Engineer: Which surface does the binder cover? The target is a DUF3168 domain-containing protein from Paenibacillus, possibly a single domain of it: MSVIDDMVEIEAYIKALFPAAITGKQVIDEQPPANSFYIRMLNEDRETETRYHFRIDRTYQIVHFAERPDTVLANMQTIGDAVYQNEHIGPIRINGFSVSQPTMTENDLFVIIGILDTSIRQARAQETYPKINHIGVRRI
The starting binder is a 115-residue nanobody: QVQLQESGGGLVQPGGSLRLSCAASGSDFSSYYYGWYRQPPGKQREWVATILGTTFKNYADSVKGRFAISRDNAKNTVYLQMNDLKPEDTAVYYCNAHRGRTESWGQGTQVTVSS

Predicted structure:
Amino acid sequence: MSVIDDMVEIEAYIKALFPAAITGKQVIDEQPPANSFYIRMLNEDRETETRYHFRIDRTYQIVHFAERPDTVLANMQTIGDAVYQNEHIGPIRINGFSVSQPTMTENDLFVIIGILDTSIRQARAQETYPKINHIGVRRI
Amino acid sequence: QVQLQESGGGLVQPGGSLRLSCAASGSDFSSYYYGWYRQPPGKQREWVATILGTTFKNYADSVKGRFAISRDNAKNTVYLQMNDLKPEDTAVYYCNAHRGRTESWGQGTQVTVSS
């Protein structure tokens, strides 16, 4: 599952929580509108879990702009409460969610940043070996 | 994809109540995010309510406290209970389902609030 697929799933989740909000991916507008959310990928790591599966760990940034600091904080708390209850966004497992303090921007909006720690488990390609009478299925 | 069919609309007096139903057919009912939208006469479609899973619900300010969204996973159905109806609630009501790149709309059901 690609970074783009992840961002599409996360965007759909944000739109479900905040249907009136403006959303964007990767690029933040020079003058972001109030009531907007932007999803950005920060980091990706691949880790071996078993010889049959590996884990793709990705960190996503949710950047939220609004006119008031309590608004951006409350909206991030709504996201945090939702992901804590479900532990998933579509096929994406959520391992953690952390939120910054609100800060004022140059355009008299407040911005807050949420960090989503995510993982997806991926199967490895398997080698096929001939079976022999007394030897069981080999997992390689 | 999920297919959506709304029902339960009609003519009602101000202060009355209606319950709209959105029957979903197809696979993966529980994987979608569901919402209700409405289109008043001569106006653009506007958001009314959203349900995420079974517990997270959100409403437009104009309907908060009067409308309640819910779902029944056994029946693959989403509901909108509309109480204390006002003339300004007159609209075609649409059910929406979306997930990832997929979005589906119902055909709509007419709600008319008139004395």

Analyst: It covers two helical stretches of the target, around Ala12 and Ala82, and the loops that follow them. Nonpolar side chains such as Ala16 and Leu17 lie there alongside acidic Asp5 and Glu9. Numbering runs sequentially along each chain, with no antibody scheme. All structures and outcomes here are computed, and none is measured in an experiment.

Engineer: What happens with the nanobody substitutions p.Asn58Val in CDR2 and p.Gly100Phe in CDR3?

Analyst: Predicted binding is far weaker, and no reliable complex emerges. In the parent sequence, meaning the best design so far, Asn58 hydrogen-bonds to the backbone of target Leu17, which a valine side chain cannot do. Gly100 grazes target Val8, Glu9 and Ala12, where a ring may not fit. Either change could be responsible.

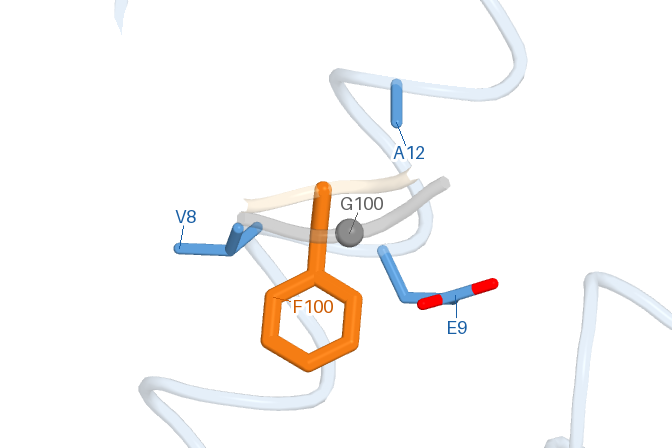
p.Gly100Phe near Val8, Glu9 and Ala12, with the old side chain gray, the new one orange and target residues blue. Dashes in these pictures mark polar contacts in a single prediction; a bond that most other predictions lack is treated as absent in the text.

Engineer: How about p.Tyr33Leu in CDR1, with p.Leu52Phe and p.Phe56Leu in CDR2?

Analyst: The calculation strongly disfavors this mutant and cannot place it with confidence. Tyr33 normally rests against target Ala12, Tyr13 and Ala16, Leu52 against Tyr13 and Leu17, and Phe56 against Asp81, Ala82 and Gln85. The replacements are all hydrophobic, so shape probably matters too.

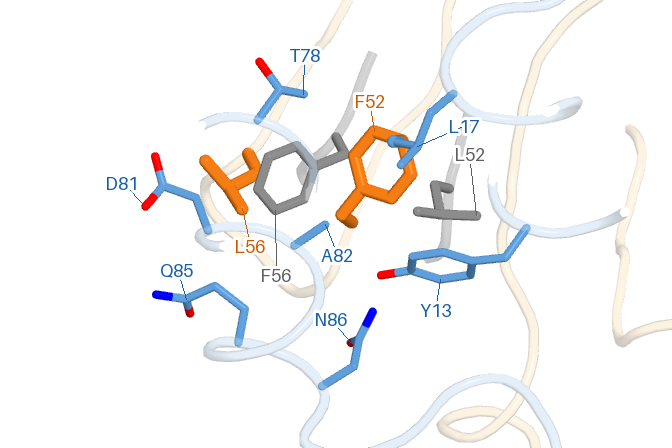
p.Phe56Leu and p.Leu52Phe with target Tyr13, Leu17, Asp81, Ala82 and Gln85.

Engineer: And p.Tyr33Ser with p.Phe56Leu?

Analyst: Much weaker binding is predicted, with no dependable binding arrangement. Serine is too short to cover the helix as Tyr33 does, and position 56 loses its ring too. Removing aromatic surface from both target helices probably leaves too little to hold the nanobody in place.

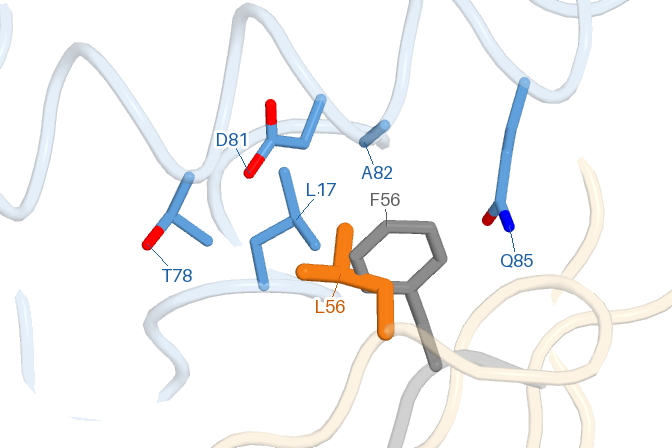
p.Phe56Leu beside target Asp81, Ala82 and Gln85.

Engineer: What does p.Tyr33Gly do together with p.Gly100Val?

Analyst: The pair is heavily disfavored, and its placement is uncertain. Glycine removes the side chain covering target Ala12, Tyr13 and Ala16, while valine adds branched bulk near the same helix. Tyr33 looks important, but these mutants all change something else as well.

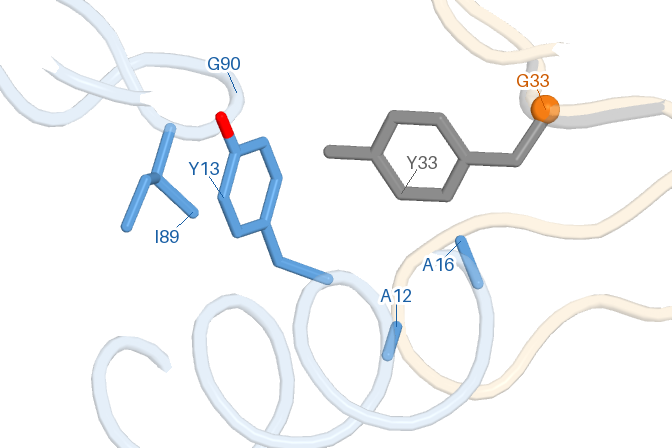
p.Tyr33Gly laid onto the earlier design's pose, near target Ala12, Tyr13 and Ala16.

Engineer: What about p.Phe56Leu alone?

Analyst: Predicted binding is weaker. Leucine keeps the contact with target Ala82 but loses Asp81 and Gln85, suggesting that a flat ring spans this helix better. The drop is smaller than in the combinations containing this substitution, so their other changes probably add harm. The starting design remains the parent sequence.

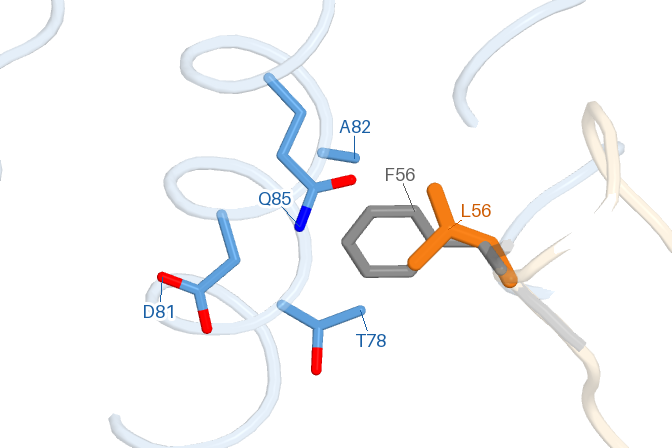
p.Phe56Leu with target Thr78, Asp81, Ala82 and Gln85.

Engineer: How does p.Leu52Tyr fare with p.Arg99His and p.Arg101Glu in CDR3?

Analyst: It is strongly disfavored by the calculation, which finds no trustworthy complex. Arg99 forms a salt bridge with target Glu9, and Arg101 with Asp5. Histidine is shorter and mostly neutral, and glutamate would put a negative charge near another. Tyrosine may also crowd position 52, so the blame cannot be divided.

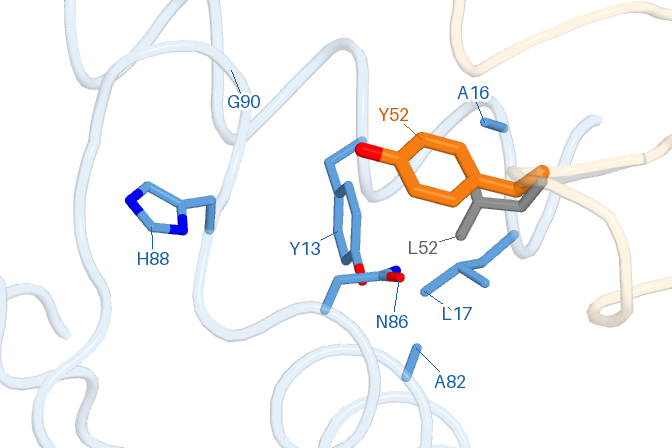
p.Leu52Tyr laid onto the earlier design's pose, near target Tyr13, Ala16 and Leu17.

Engineer: And p.Leu52Ile?

Analyst: Predicted binding is stronger. Isoleucine keeps target Tyr13 and Leu17 and also meets Ala16. Branching closer to the backbone may fit this hydrophobic patch better in this setting, even though the hydrogen bond from binder Asn58 to Leu17 disappears. This mutant becomes the parent sequence.

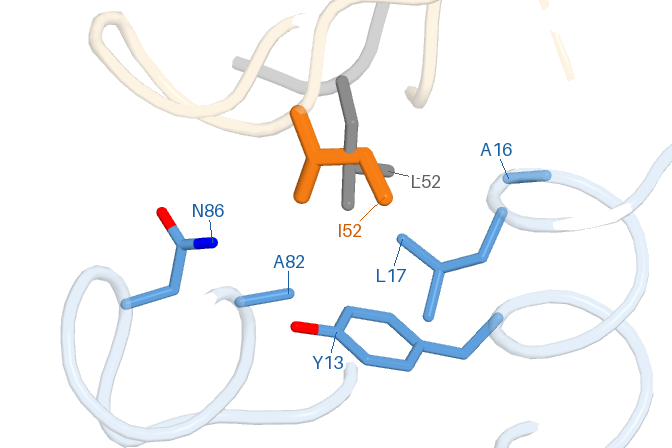
p.Leu52Ile against target Tyr13, Ala16 and Leu17.

Engineer: What comes of p.Gly53Phe with p.Phe56Val, both in CDR2?

Analyst: The calculation disfavors them. Phe53 settles against target Asn86, which glycine only brushes, and the Asn58 hydrogen bond returns. But where Phe56 reaches target Leu17, Thr78 and Ala82 in the current parent sequence, valine meets Ala82 and Gln85. Losing the ring is a plausible cause, given the leucine result, though Phe53 may contribute.

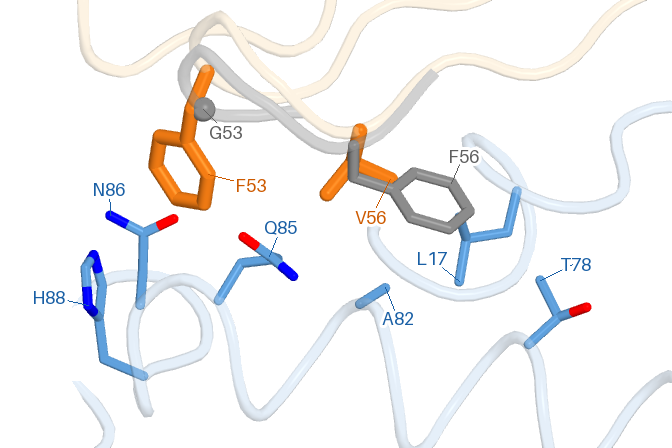
p.Phe56Val and p.Gly53Phe with target Leu17, Thr78, Ala82, Gln85 and Asn86.

Engineer: What about p.His98Leu and p.Thr102Asp in CDR3?

Analyst: Together they are favored, and both carry forward. His98 lies against target Ala12 and Ala16 and hydrogen-bonds to the Ala12 backbone, whereas leucine keeps only nonpolar contact with Ala12. Position 102 has no consistent target contact before or after. Leucine may suit an alanine-rich surface, but the contacts do not explain the gain, and neither substitution is seen alone.

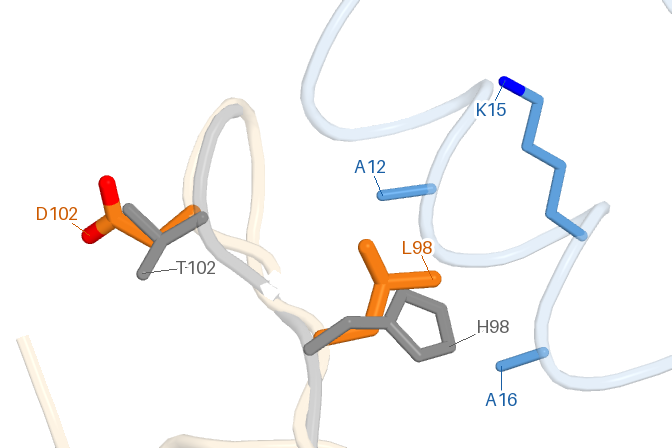
p.His98Leu and p.Thr102Asp, with target Ala12, Lys15 and Ala16.

Engineer: And p.Ile52Tyr, p.Leu98Gly and p.Gly100Lys together?

Analyst: Predicted binding falls sharply, leaving no credible docking position. Tyrosine brings bulk to the patch at target Tyr13, Ala16 and Leu17, glycine gives up the leucine's contact with Ala12, and lysine puts a long side chain close to the helix. Crowding, lost packing and a more flexible loop could all contribute.

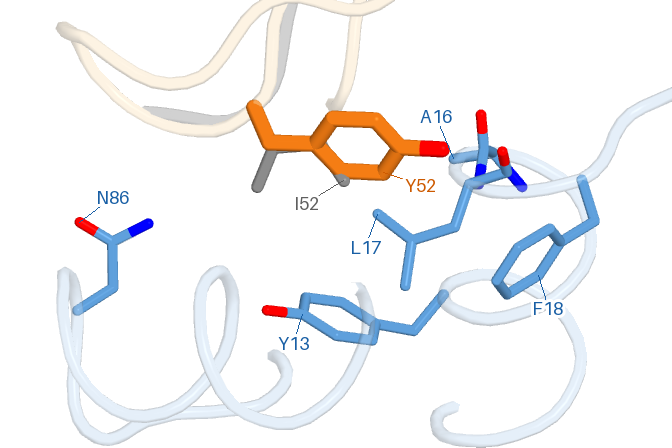
p.Ile52Tyr laid onto the earlier design's pose, near target Tyr13, Ala16 and Leu17.

Engineer: How does p.Arg99Lys compare?

Analyst: It is disfavored. Arg99 pairs with target Glu9 and leans against Gly90, while lysine holds no lasting contact with the target. Both are positive, so charge alone seems insufficient. Arginine's longer reach and broad guanidinium group probably secure the salt bridge.

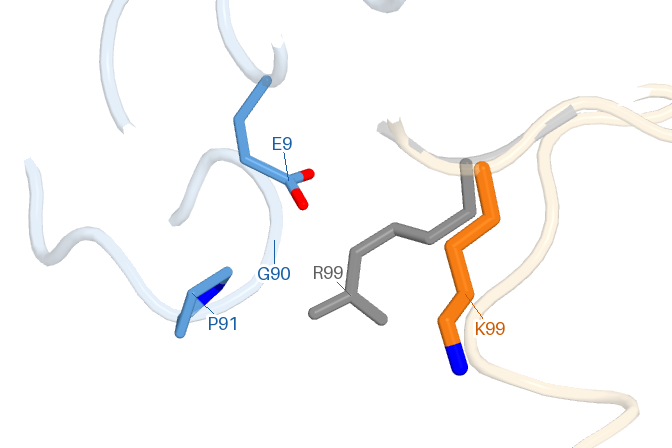
p.Arg99Lys near target Glu9, Gly90 and Pro91.

Engineer: What does p.Thr55Asp in CDR2 do?

Analyst: Predicted binding is essentially unchanged, so the parent sequence stays. Threonine hydrogen-bonds to target Gln85, and aspartate only skims it. That bond seems to contribute little, perhaps because water can satisfy these polar groups about as well.

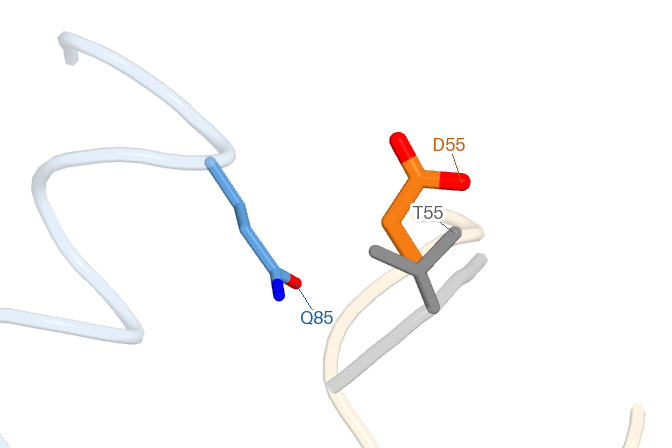
p.Thr55Asp beside target Gln85.

Engineer: And p.Asn58Arg?

Analyst: The calculation favors it, making this the new parent sequence. By now Asn58 makes only glancing contact with target Leu17. Arginine hydrogen-bonds to that residue's backbone and lies along Leu17, Phe18 and Thr78, while binder Phe56 gains contact with Gln85. A long side chain with a polar tip apparently supplies packing and hydrogen bonding together.

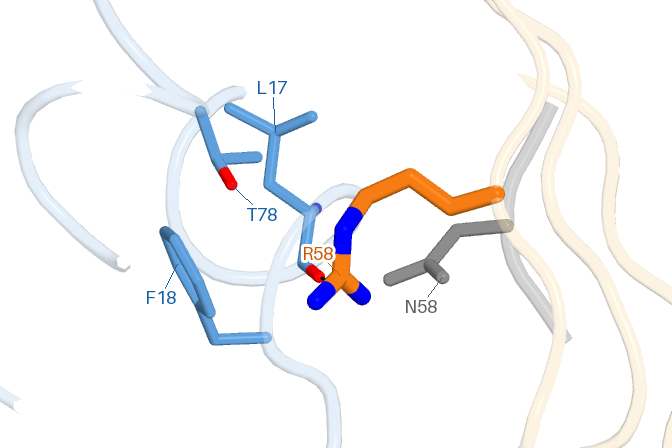
p.Asn58Arg with target Leu17, Phe18 and Thr78.

Engineer: What about p.Phe56Arg?

Analyst: Far weaker binding is predicted. Phenylalanine spans target Leu17, Asp81, Ala82 and Gln85, but arginine retains only Ala82 and forms no salt bridge with Asp81. Although Ile52 gains contact with target Ala16, Leu98 loses it, Arg99 leaves Gly90, and Tyr33 loses a hydrogen bond to the Gly90 backbone. These distant losses suggest that the ring helps seat the whole nanobody.

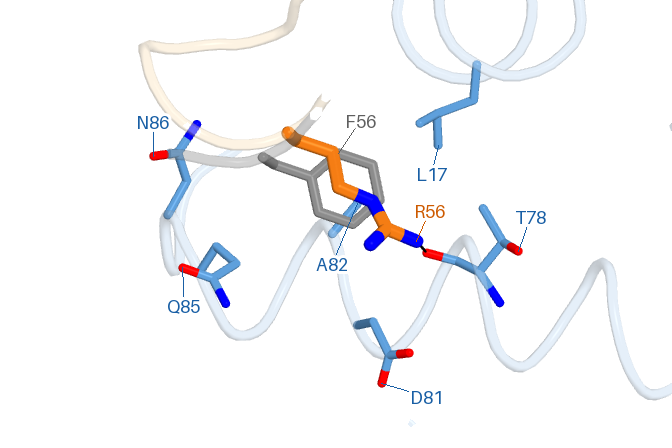
p.Phe56Arg with target Leu17, Asp81, Ala82 and Gln85.

Engineer: How do p.Ile52Val and p.Arg99Ala fare together?

Analyst: Predicted binding weakens. The shorter valine keeps target Tyr13 but loses Leu17. Alanine gives up the Glu9 salt bridge and the Gly90 contact, merely brushing Ala12, and binder Phe56 loses Gln85. The lysine result points toward the missing arginine, but valine's share is unknown.

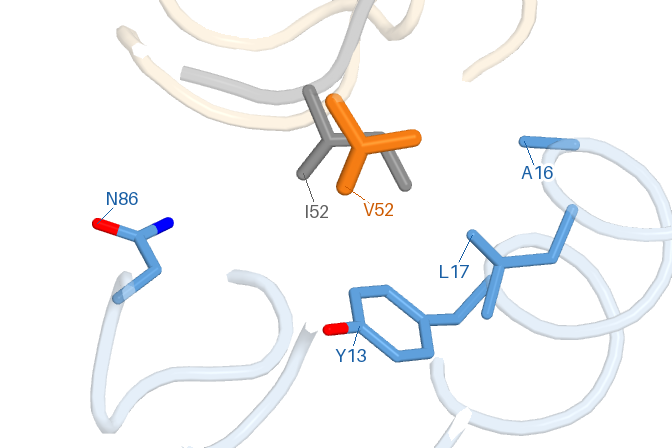
p.Ile52Val near target Tyr13, Ala16 and Leu17.

Engineer: And p.Arg99Pro?

Analyst: That mutant is strongly disfavored. Proline only grazes target Glu9 and Ala12, with no salt bridge. Its neighbors are affected too, as Leu98 comes off target Ala12 and Arg101 off Val8. Proline's constrained backbone probably reshapes CDR3, which would explain a larger penalty than with lysine or alanine.

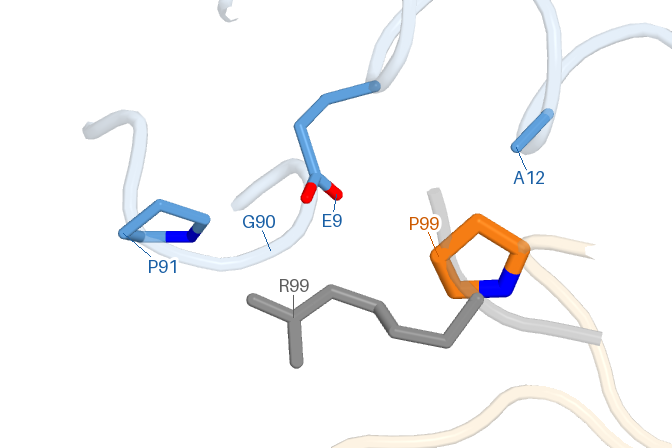
p.Arg99Pro near target Glu9, Ala12 and Gly90.

Engineer: What happens with p.Ile52Leu, p.Gly53Gln and p.Thr55His?

Analyst: Predicted binding is stronger, and all three are kept. Leucine, the original residue, touches target Tyr13 and Leu17 as isoleucine does. Gln53 only brushes Asn86, and His55 gives up the hydrogen bond to Gln85. The new contacts come from unchanged binder Thr54, which now rests against Gln85 and Asn86. The loop may settle differently, but no single substitution can take the credit.

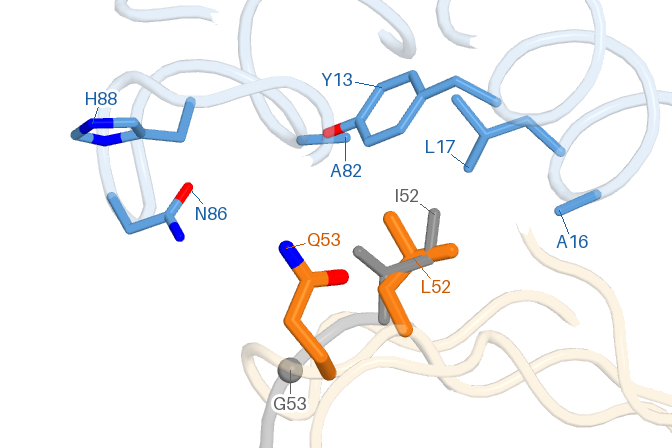
p.Ile52Leu and p.Gly53Gln with target Tyr13, Leu17 and Asn86.

Engineer: Which design comes out best overall?

Analyst: That last mutant, whose predicted binding is far stronger than the starting design's, with a confidently modelled interface. Its net substitutions are p.Gly53Gln, p.Thr55His, p.Asn58Arg, p.His98Leu and p.Thr102Asp, giving this sequence: QVQLQESGGGLVQPGGSLRLSCAASGSDFSSYYYGWYRQPPGKQREWVATILQTHFKRYADSVKGRFAISRDNAKNTVYLQMNDLKPEDTAVYYCNALRGRDESWGQGTQVTVSS

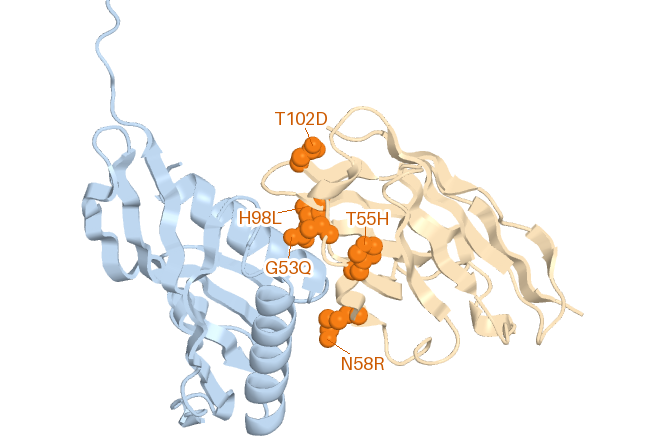
The whole final complex, with the target pale blue, the binder pale orange and side chains that differ from the start as orange spheres.

Engineer: So what does this target want from a binder?

Analyst: The predictions favor a closely fitted hydrophobic center. Binder Tyr33 covers target Ala12, Tyr13 and Ala16, leucine or isoleucine at 52 meets Tyr13 and Leu17, and Leu98 lies against Ala12, Lys15 and Ala16. Phe56 bridges from Leu17 to the helix around Ala82, and its ring is preferred to leucine or arginine. Thr50 against target Ala16, and framework Tyr37 and Trp47 against Pro19, add contacts whose importance is untested.

Around that center, the predictions favor arginine at 58 for the Leu17 backbone and at 99 for Glu9. Arg101 pairs with Asp5, though it is never changed alone. Position 55 appears tolerant.

They argue against giving up Phe56 or Arg99, especially for arginine at 56 or proline at 99. Shrinking Tyr33, putting an aromatic ring at 52 and enlarging Gly100 also look best avoided, although that evidence comes only from combined substitutions.